Student: The target is the ribonuclease VapC: MNVVDSSAWLEYFADGSNADFFSAAVENTEDLVVPVITLYEVFKRVLQQRDENAAMQAVALMQQGQVVELSAALALSAAQLSHELKLPMADSLILATARRYGATLWTQDNDFEGIEGVRYITKG

The starting design is a 77-residue minibinder: MTKEETLELMKKIRKELLKYIDKGESYKISKEVLEDSINLFTRFLIKYGKLSEEDESFYLKLVRIALENKKERRKNQ

This is the structural model for those sequences.
Amino acid sequence: MNVVDSSAWLEYFADGSNADFFSAAVENTEDLVVPVITLYEVFKRVLQQRDENAAMQAVALMQQGQVVELSAALALSAAQLSHELKLPMADSLILATARRYGATLWTQDNDFEGIEGVRYITKG
Amino acid sequence: MTKEETLELMKKIRKELLKYIDKGESYKISKEVLEDSINLFTRFLIKYGKLSEEDESFYLKLVRIALENKKERRKNQ
Repeated sequence: MNVVDSSAWLEYFADGSNADFFSAAVENTEDLVVPVITLYEVFKRVLQQRDENAAMQAVALMQQGQVVELSAALALSAAQLSHELKLPMADSLILATARRYGATLWTQDNDFEGIEGVRYITKG
Repeated sequence: MTKEETLELMKKIRKELLKYIDKGESYKISKEVLEDSINLFTRFLIKYGKLSEEDESFYLKLVRIALENKKERRKNQ
């Protein structure tokens, strides 16, 4: 099982230097888990940087994976992780989702560097 | 467009594109047609909150085709 954070999604869609690294997770859609917050973040960022058509294309592709809604239990788990690991809210929600599903978290956001269960690559 | 007009357009698109898909000829669907169709379904989902089971199944199929076409372009670079 794989979770891709918003930074990695944006790199993949931009076809950036790390896009091939993330393609292993993104294109393996049968094992892909998508925290709902990443839909929000990706849609908003692509809408700001490109246009609505590009944003719709991005979130359509993301929905090939299993979209995970934000339950009360997941929100509380994420809040505990945020406190323990000093993560911003969105990052903690993504990590909490990954851990609930036993998934590897793929990212280039250095907030996640060194955290167990995270596959981190530096930005190019 | 009204909700009903959009649903009729989505139905027409499904009927037309399934002719290619059912024959294994999805590669003949232009990138522009594929993207416009995906965006129509995405816009409907955002505006109305859900897709019917049939429309959702078709929507995901279109996105799969787009992903496979992207994989093929990268292989041929």

How does it sit?

Tutor: All structures and binding effects here are computed, not measured. Binder helix 2 lays E35, N39, T42, R43 and I46 along target Q57, M56 and F43. In helix 3, Y59 touches target A60, and V63 rests against target A60, L61 and Q64. Further along, binder K70 meets target Y12, and binder R74 forms salt bridges with target D20 and E27.

Student: Is editing the binder with L60G/V63A/L67K/R74K predicted to mature affinity?

Tutor: No, it erodes predicted affinity. These helix 3 edits trim hydrophobic side chains, add charge at 67 and replace the bridging arginine. No reliable pose emerges, so the cause stays open.

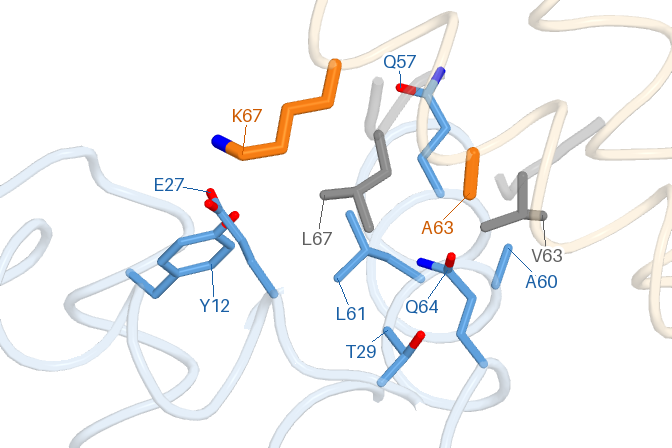
V63A and L67K near target E27, A60, L61 and Q64, with old side chains gray, new ones orange and target residues blue. Dashes in these pictures mark polar contacts in a single prediction; only those that persist from model to model count as bonds in the text.

Student: Does N39S/R43I/R64E/L67V retain less predicted affinity than the incumbent, our best design so far?

Tutor: Yes, far less, and its placement is uncertain. Binder N39 hydrogen-bonds to target Q57 and, like R43, leans on target M56. Shorter replacements may not reach.

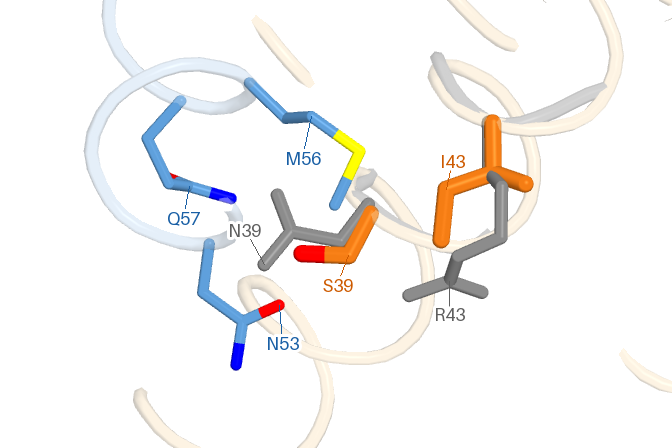
N39S and R43I overlaid on the incumbent's pose, near target N53, M56 and Q57.

Student: Claim: R43I/I46A/L67M/R74I and the incumbent bind about equally in the model. True or false?

Tutor: False; predicted binding is far worse, with no dependable pose. Isoleucine cannot form R74's salt bridges, and alanine probably gives up I46's contact with target F43.

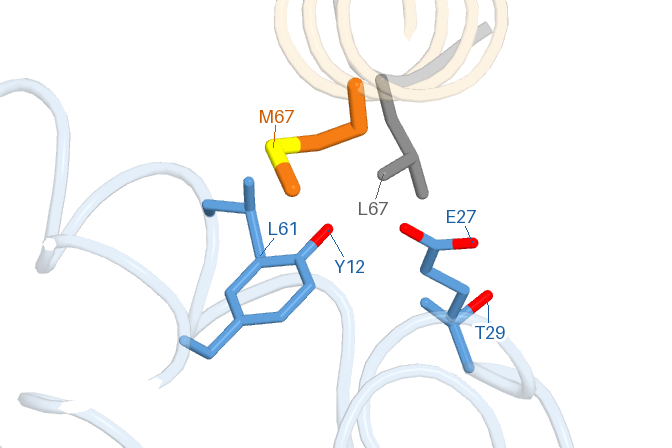
L67M overlaid on the incumbent's pose, near target Y12, E27 and L61.

Student: Is L45F/R64Q/L67F/K70A expected to bind more tightly?

Tutor: No, less tightly. Binder L45 and R64 only graze the target, while L67 and K70 rest on target E27 and Y12. Phenylalanines might crowd the interface and alanine leave a gap, but no trustworthy pose confirms either.

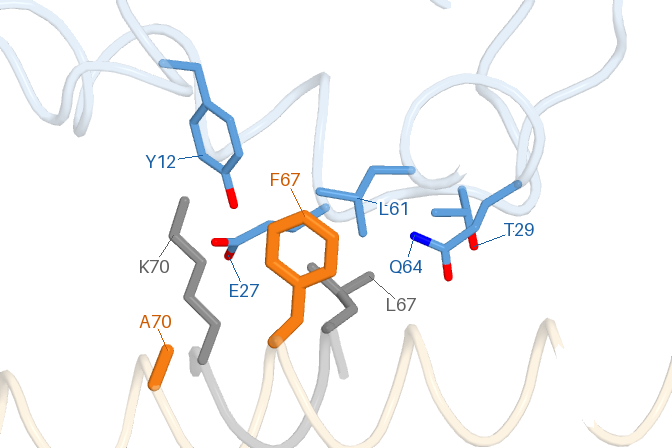
L67F and K70A near target Y12, E27 and L61.

Student: Would Y59F/R74A count as affinity-maturing in the model?

Tutor: No, predicted affinity falls sharply, and the pose is unresolved. Phenylalanine keeps the ring that meets target A60, whereas alanine cannot pair with target D20 and E27, making R74A the likelier culprit.

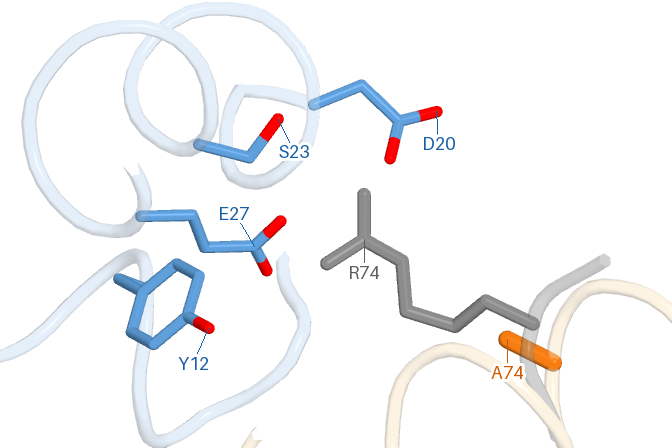
R74A overlaid on the incumbent's pose, near target D20 and E27.

Student: Does E35S/T42I/R43K/L60S retain less computed affinity?

Tutor: Yes, it retains less. In the incumbent, T42 and R43 touch target M56, while E35 and L60 make backbone hydrogen bonds with target Q57 and Q64. The candidate cannot be placed reliably, so which contact suffers is unclear.

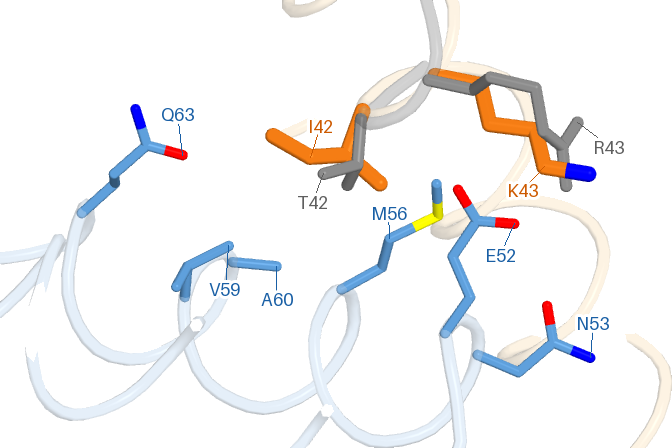
T42I and R43K near target E52, M56 and V59.

Student: True or false: E35S/Y59F and the incumbent are predicted to bind about equally?

Tutor: True, so the starting design stays. Serine keeps the backbone bond with target Q57 and trades packing for another hydrogen bond to it. Phenylalanine still covers target A60, suggesting the tyrosine hydroxyl is dispensable here.

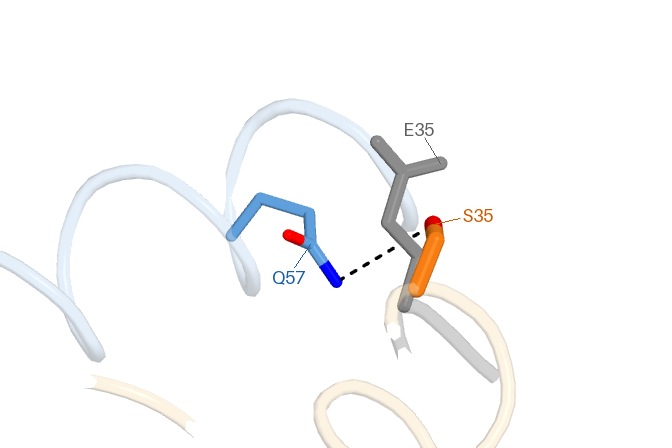
E35S beside target Q57.

Student: Does V63G/A66G bind more tightly in the model?

Tutor: Yes, far more tightly, and it becomes the incumbent. Binder G63 only brushes target A60, L61 and Q64, where valine packs, and G66 just reaches target L61. Binder L67 now rests on target L61, and K70 gains target F13 and a hydrogen bond to the backbone of target Y12, although N39 stops packing against target Q57. Removing bulk plausibly lets helix 3 settle closer, outweighing glycine's usual cost in a helix. Neither edit is tested alone.

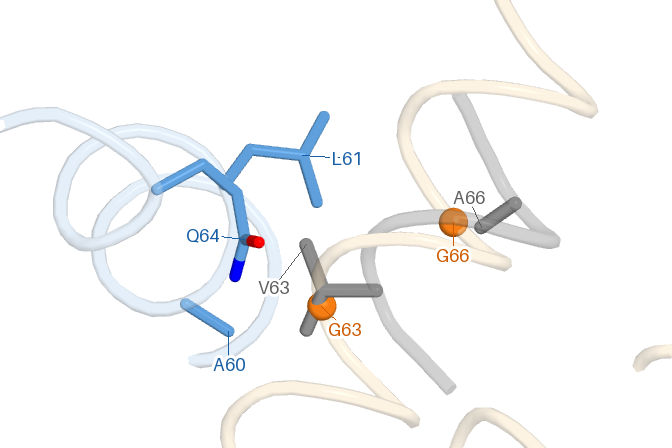
V63G and A66G facing target A60, L61 and Q64.

Student: Is R43Y/I46V/Y59T/R64I predicted to mature affinity?

Tutor: No, it erodes it heavily, leaving no convincing pose. Tyrosine cannot keep the salt bridge that binder R43 now makes with target E52, and smaller residues at 46 and 59 may uncover target F43 and A60.

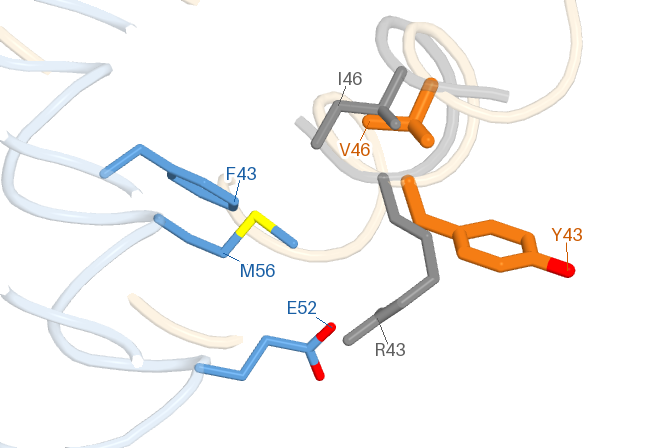
I46V and R43Y overlaid on the incumbent's pose, near target F43, E52 and M56.

Student: Does S57E/G63A keep less modelled affinity?

Tutor: Yes, less. Binder position 57 has no lasting contact either way. Alanine restores packing against target A60, L61 and Q64, but binder L67 shifts from target L61 to E27, and binder R43 and L60 lose their bonds to target E52 and Q64. Even a methyl group seems to prop the helix away.

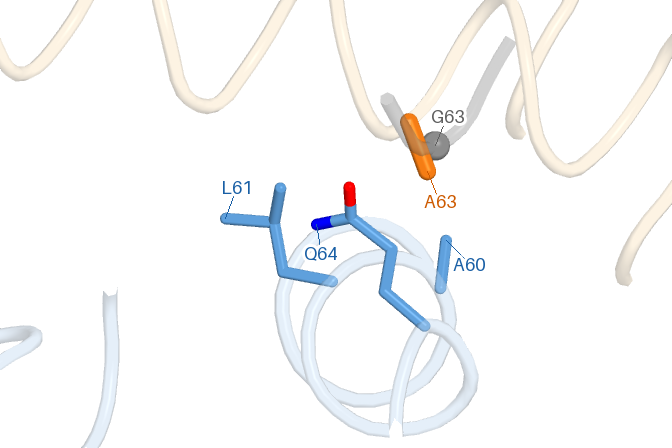
G63A facing target A60, L61 and Q64.

Student: Claim: I38L/R74M matches the incumbent's predicted binding. True?

Tutor: False; it is predicted to bind far worse, without a settled pose. Methionine is long but uncharged, so it cannot bridge to target D20 and E27. Reshaping binder I38, which touches target Q57, may also contribute.

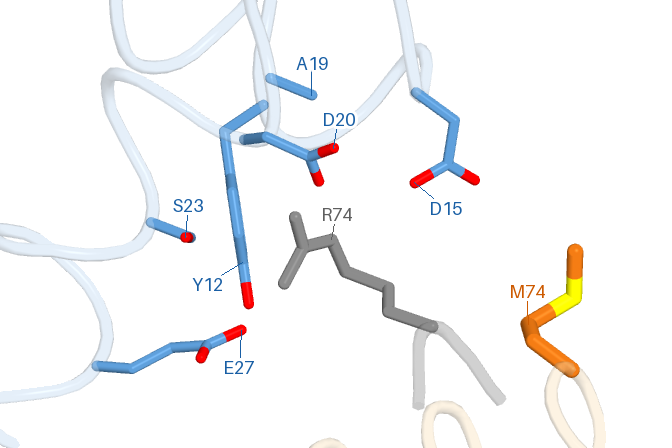
R74M overlaid on the incumbent's pose, near target Y12, D20 and E27.

Student: Is Y59F/R74K computed to bind more tightly?

Tutor: No, far less tightly, and its placement is unreliable. Since Y59F is tolerated alongside E35S, suspicion falls on R74K. Lysine keeps the charge, but arginine's broad guanidinium group may be needed to span target D20 and E27.

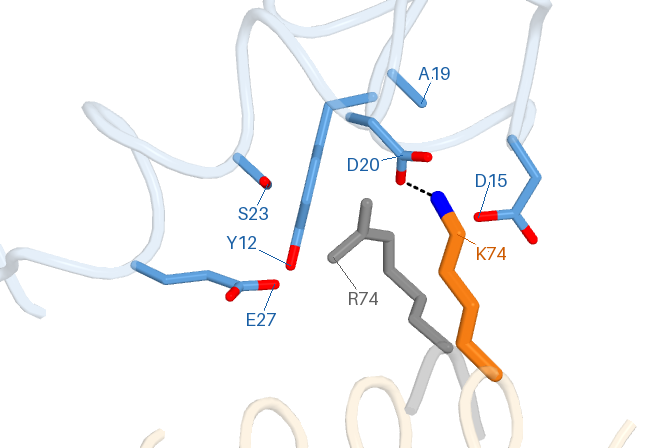
R74K near target Y12, D20 and E27.

Student: Would K11A/E32K be affinity-maturing in the predictions?

Tutor: Yes, predicted affinity rises, and both edits carry forward. Neither binder position, in helices 1 and 2, steadily touches the target before or after, so contacts do not explain the gain.

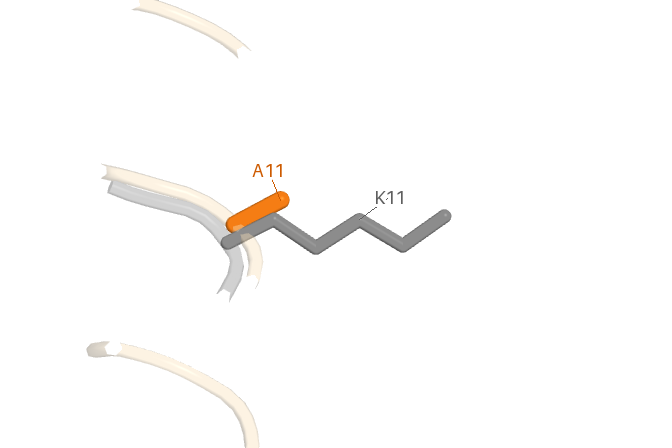
K11A, with no target residue close enough to draw.

Student: Does K31Q/L51F/F58L/K70L retain less predicted affinity?

Tutor: No, it holds more and becomes the incumbent. Of these binder positions, only 70 steadily touches the target. Leucine gives up lysine's salt bridge with target D15 but stays against target Y12 and F13. A hydrophobic side chain may suit those rings better, though the other edits could share the credit.

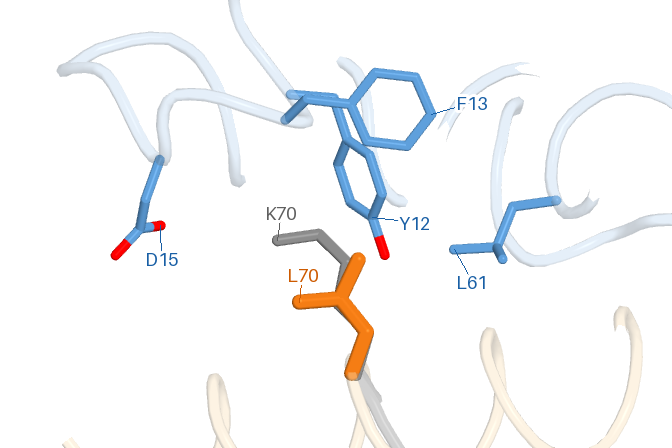
K70L near target Y12, F13 and D15.

Student: True or false: R64N/K71Y binds about as well as the incumbent in the model?

Tutor: False; computed binding is far worse. Binder N64 keeps the backbone bond with target Q64, Y71 still meets target E27, and R74 adds packing against target D15. The contacts leave the drop unexplained, though losing positive charge near an acidic surface might matter.

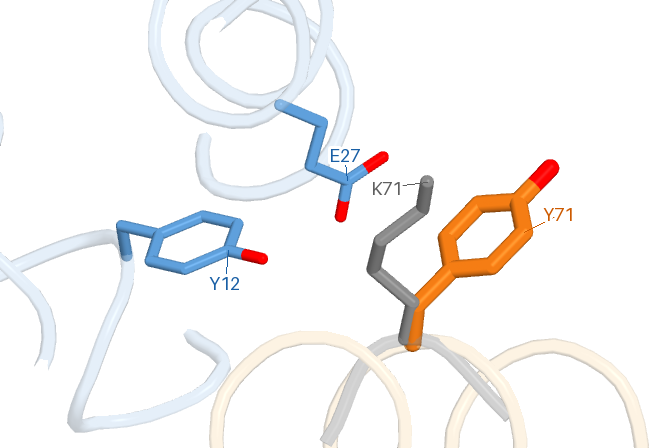
K71Y near target Y12 and E27.

Student: Is E35Y/G63L predicted to bind more tightly?

Tutor: No, far less tightly, with no credible pose. Leucine probably crowds target A60, L61 and Q64, consistent with the G63A candidate. A bulky tyrosine beside target Q57 could hurt too.

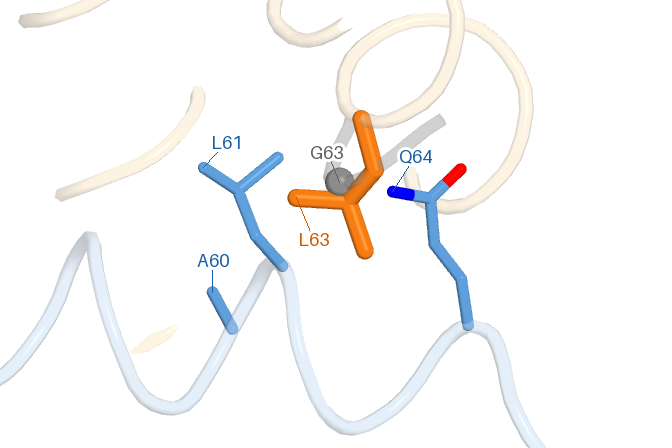
G63L facing target A60, L61 and Q64.

Student: Would N39T/R43F mature computed affinity?

Tutor: No, it stays about flat, and the incumbent remains. Threonine loses target N53 but still hydrogen-bonds to target Q57, while phenylalanine loses the salt bridge with target E52. Both still lie against target M56, which may matter more.

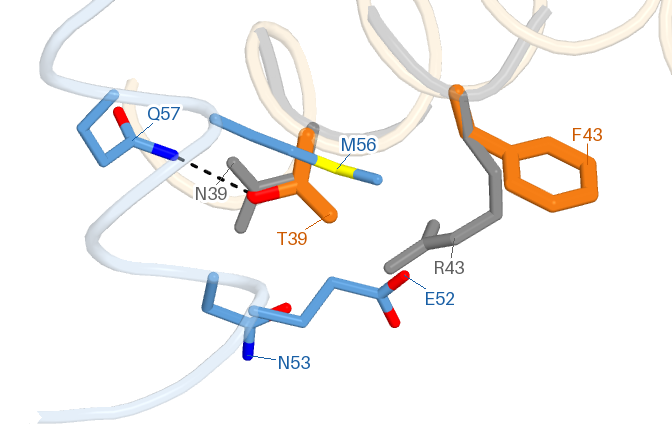
N39T and R43F near target E52, N53, M56 and Q57.

Student: Does E35Q/Y59I retain less expected affinity?

Tutor: Yes, far less. Glutamine preserves the contacts with target Q57, but isoleucine loses Y59's packing against target A60 and its hydrogen bond to target Q63. The missing aromatic side chain is the likelier cause.

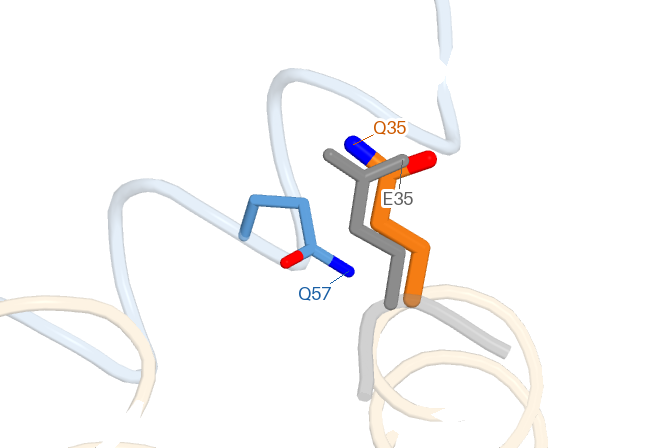
E35Q beside target Q57.

Student: Which design comes out best overall?

Tutor: The one carrying K11A/K31Q/E32K/L51F/F58L/V63G/A66G/K70L, predicted to bind far better than the start, with a confidently modelled interface: MTKEETLELMAKIRKELLKYIDKGESYKISQKVLEDSINLFTRFLIKYGKFSEEDESLYLKLGRIGLENLKERRKNQ

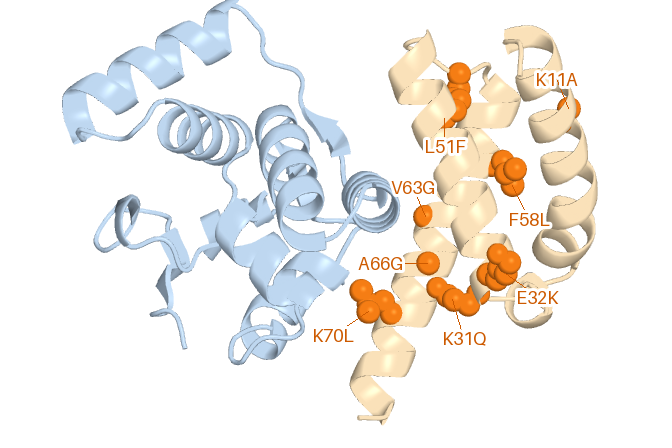
The final complex, with the target pale blue, the binder pale orange and side chains that differ from the start as orange spheres.

Student: What does this target want from a binder?

Tutor: The edits come in groups, so single positions are inferences. On binder helix 3, the predictions favor arginine at 74 for target D15, D20 and E27, leucine at 70 against target Y12 and F13, leucine at 67 against target L61, and an aromatic ring at 59 over target A60. Glycines at 63 and 66 appear to allow a close fit.

On helix 2, they favor hydrogen bonding from 35 and 39 to target Q57, with I38 packed alongside, cover for target M56 from 39, 42 and 43, and I46 against target F43. Binder positions 35, 39 and 43 tolerate some variety when their main contacts survive.

They disfavor adding bulk at binder 63, removing the ring at 59, replacing R64 and K71 together, and exchanging R74, even for lysine.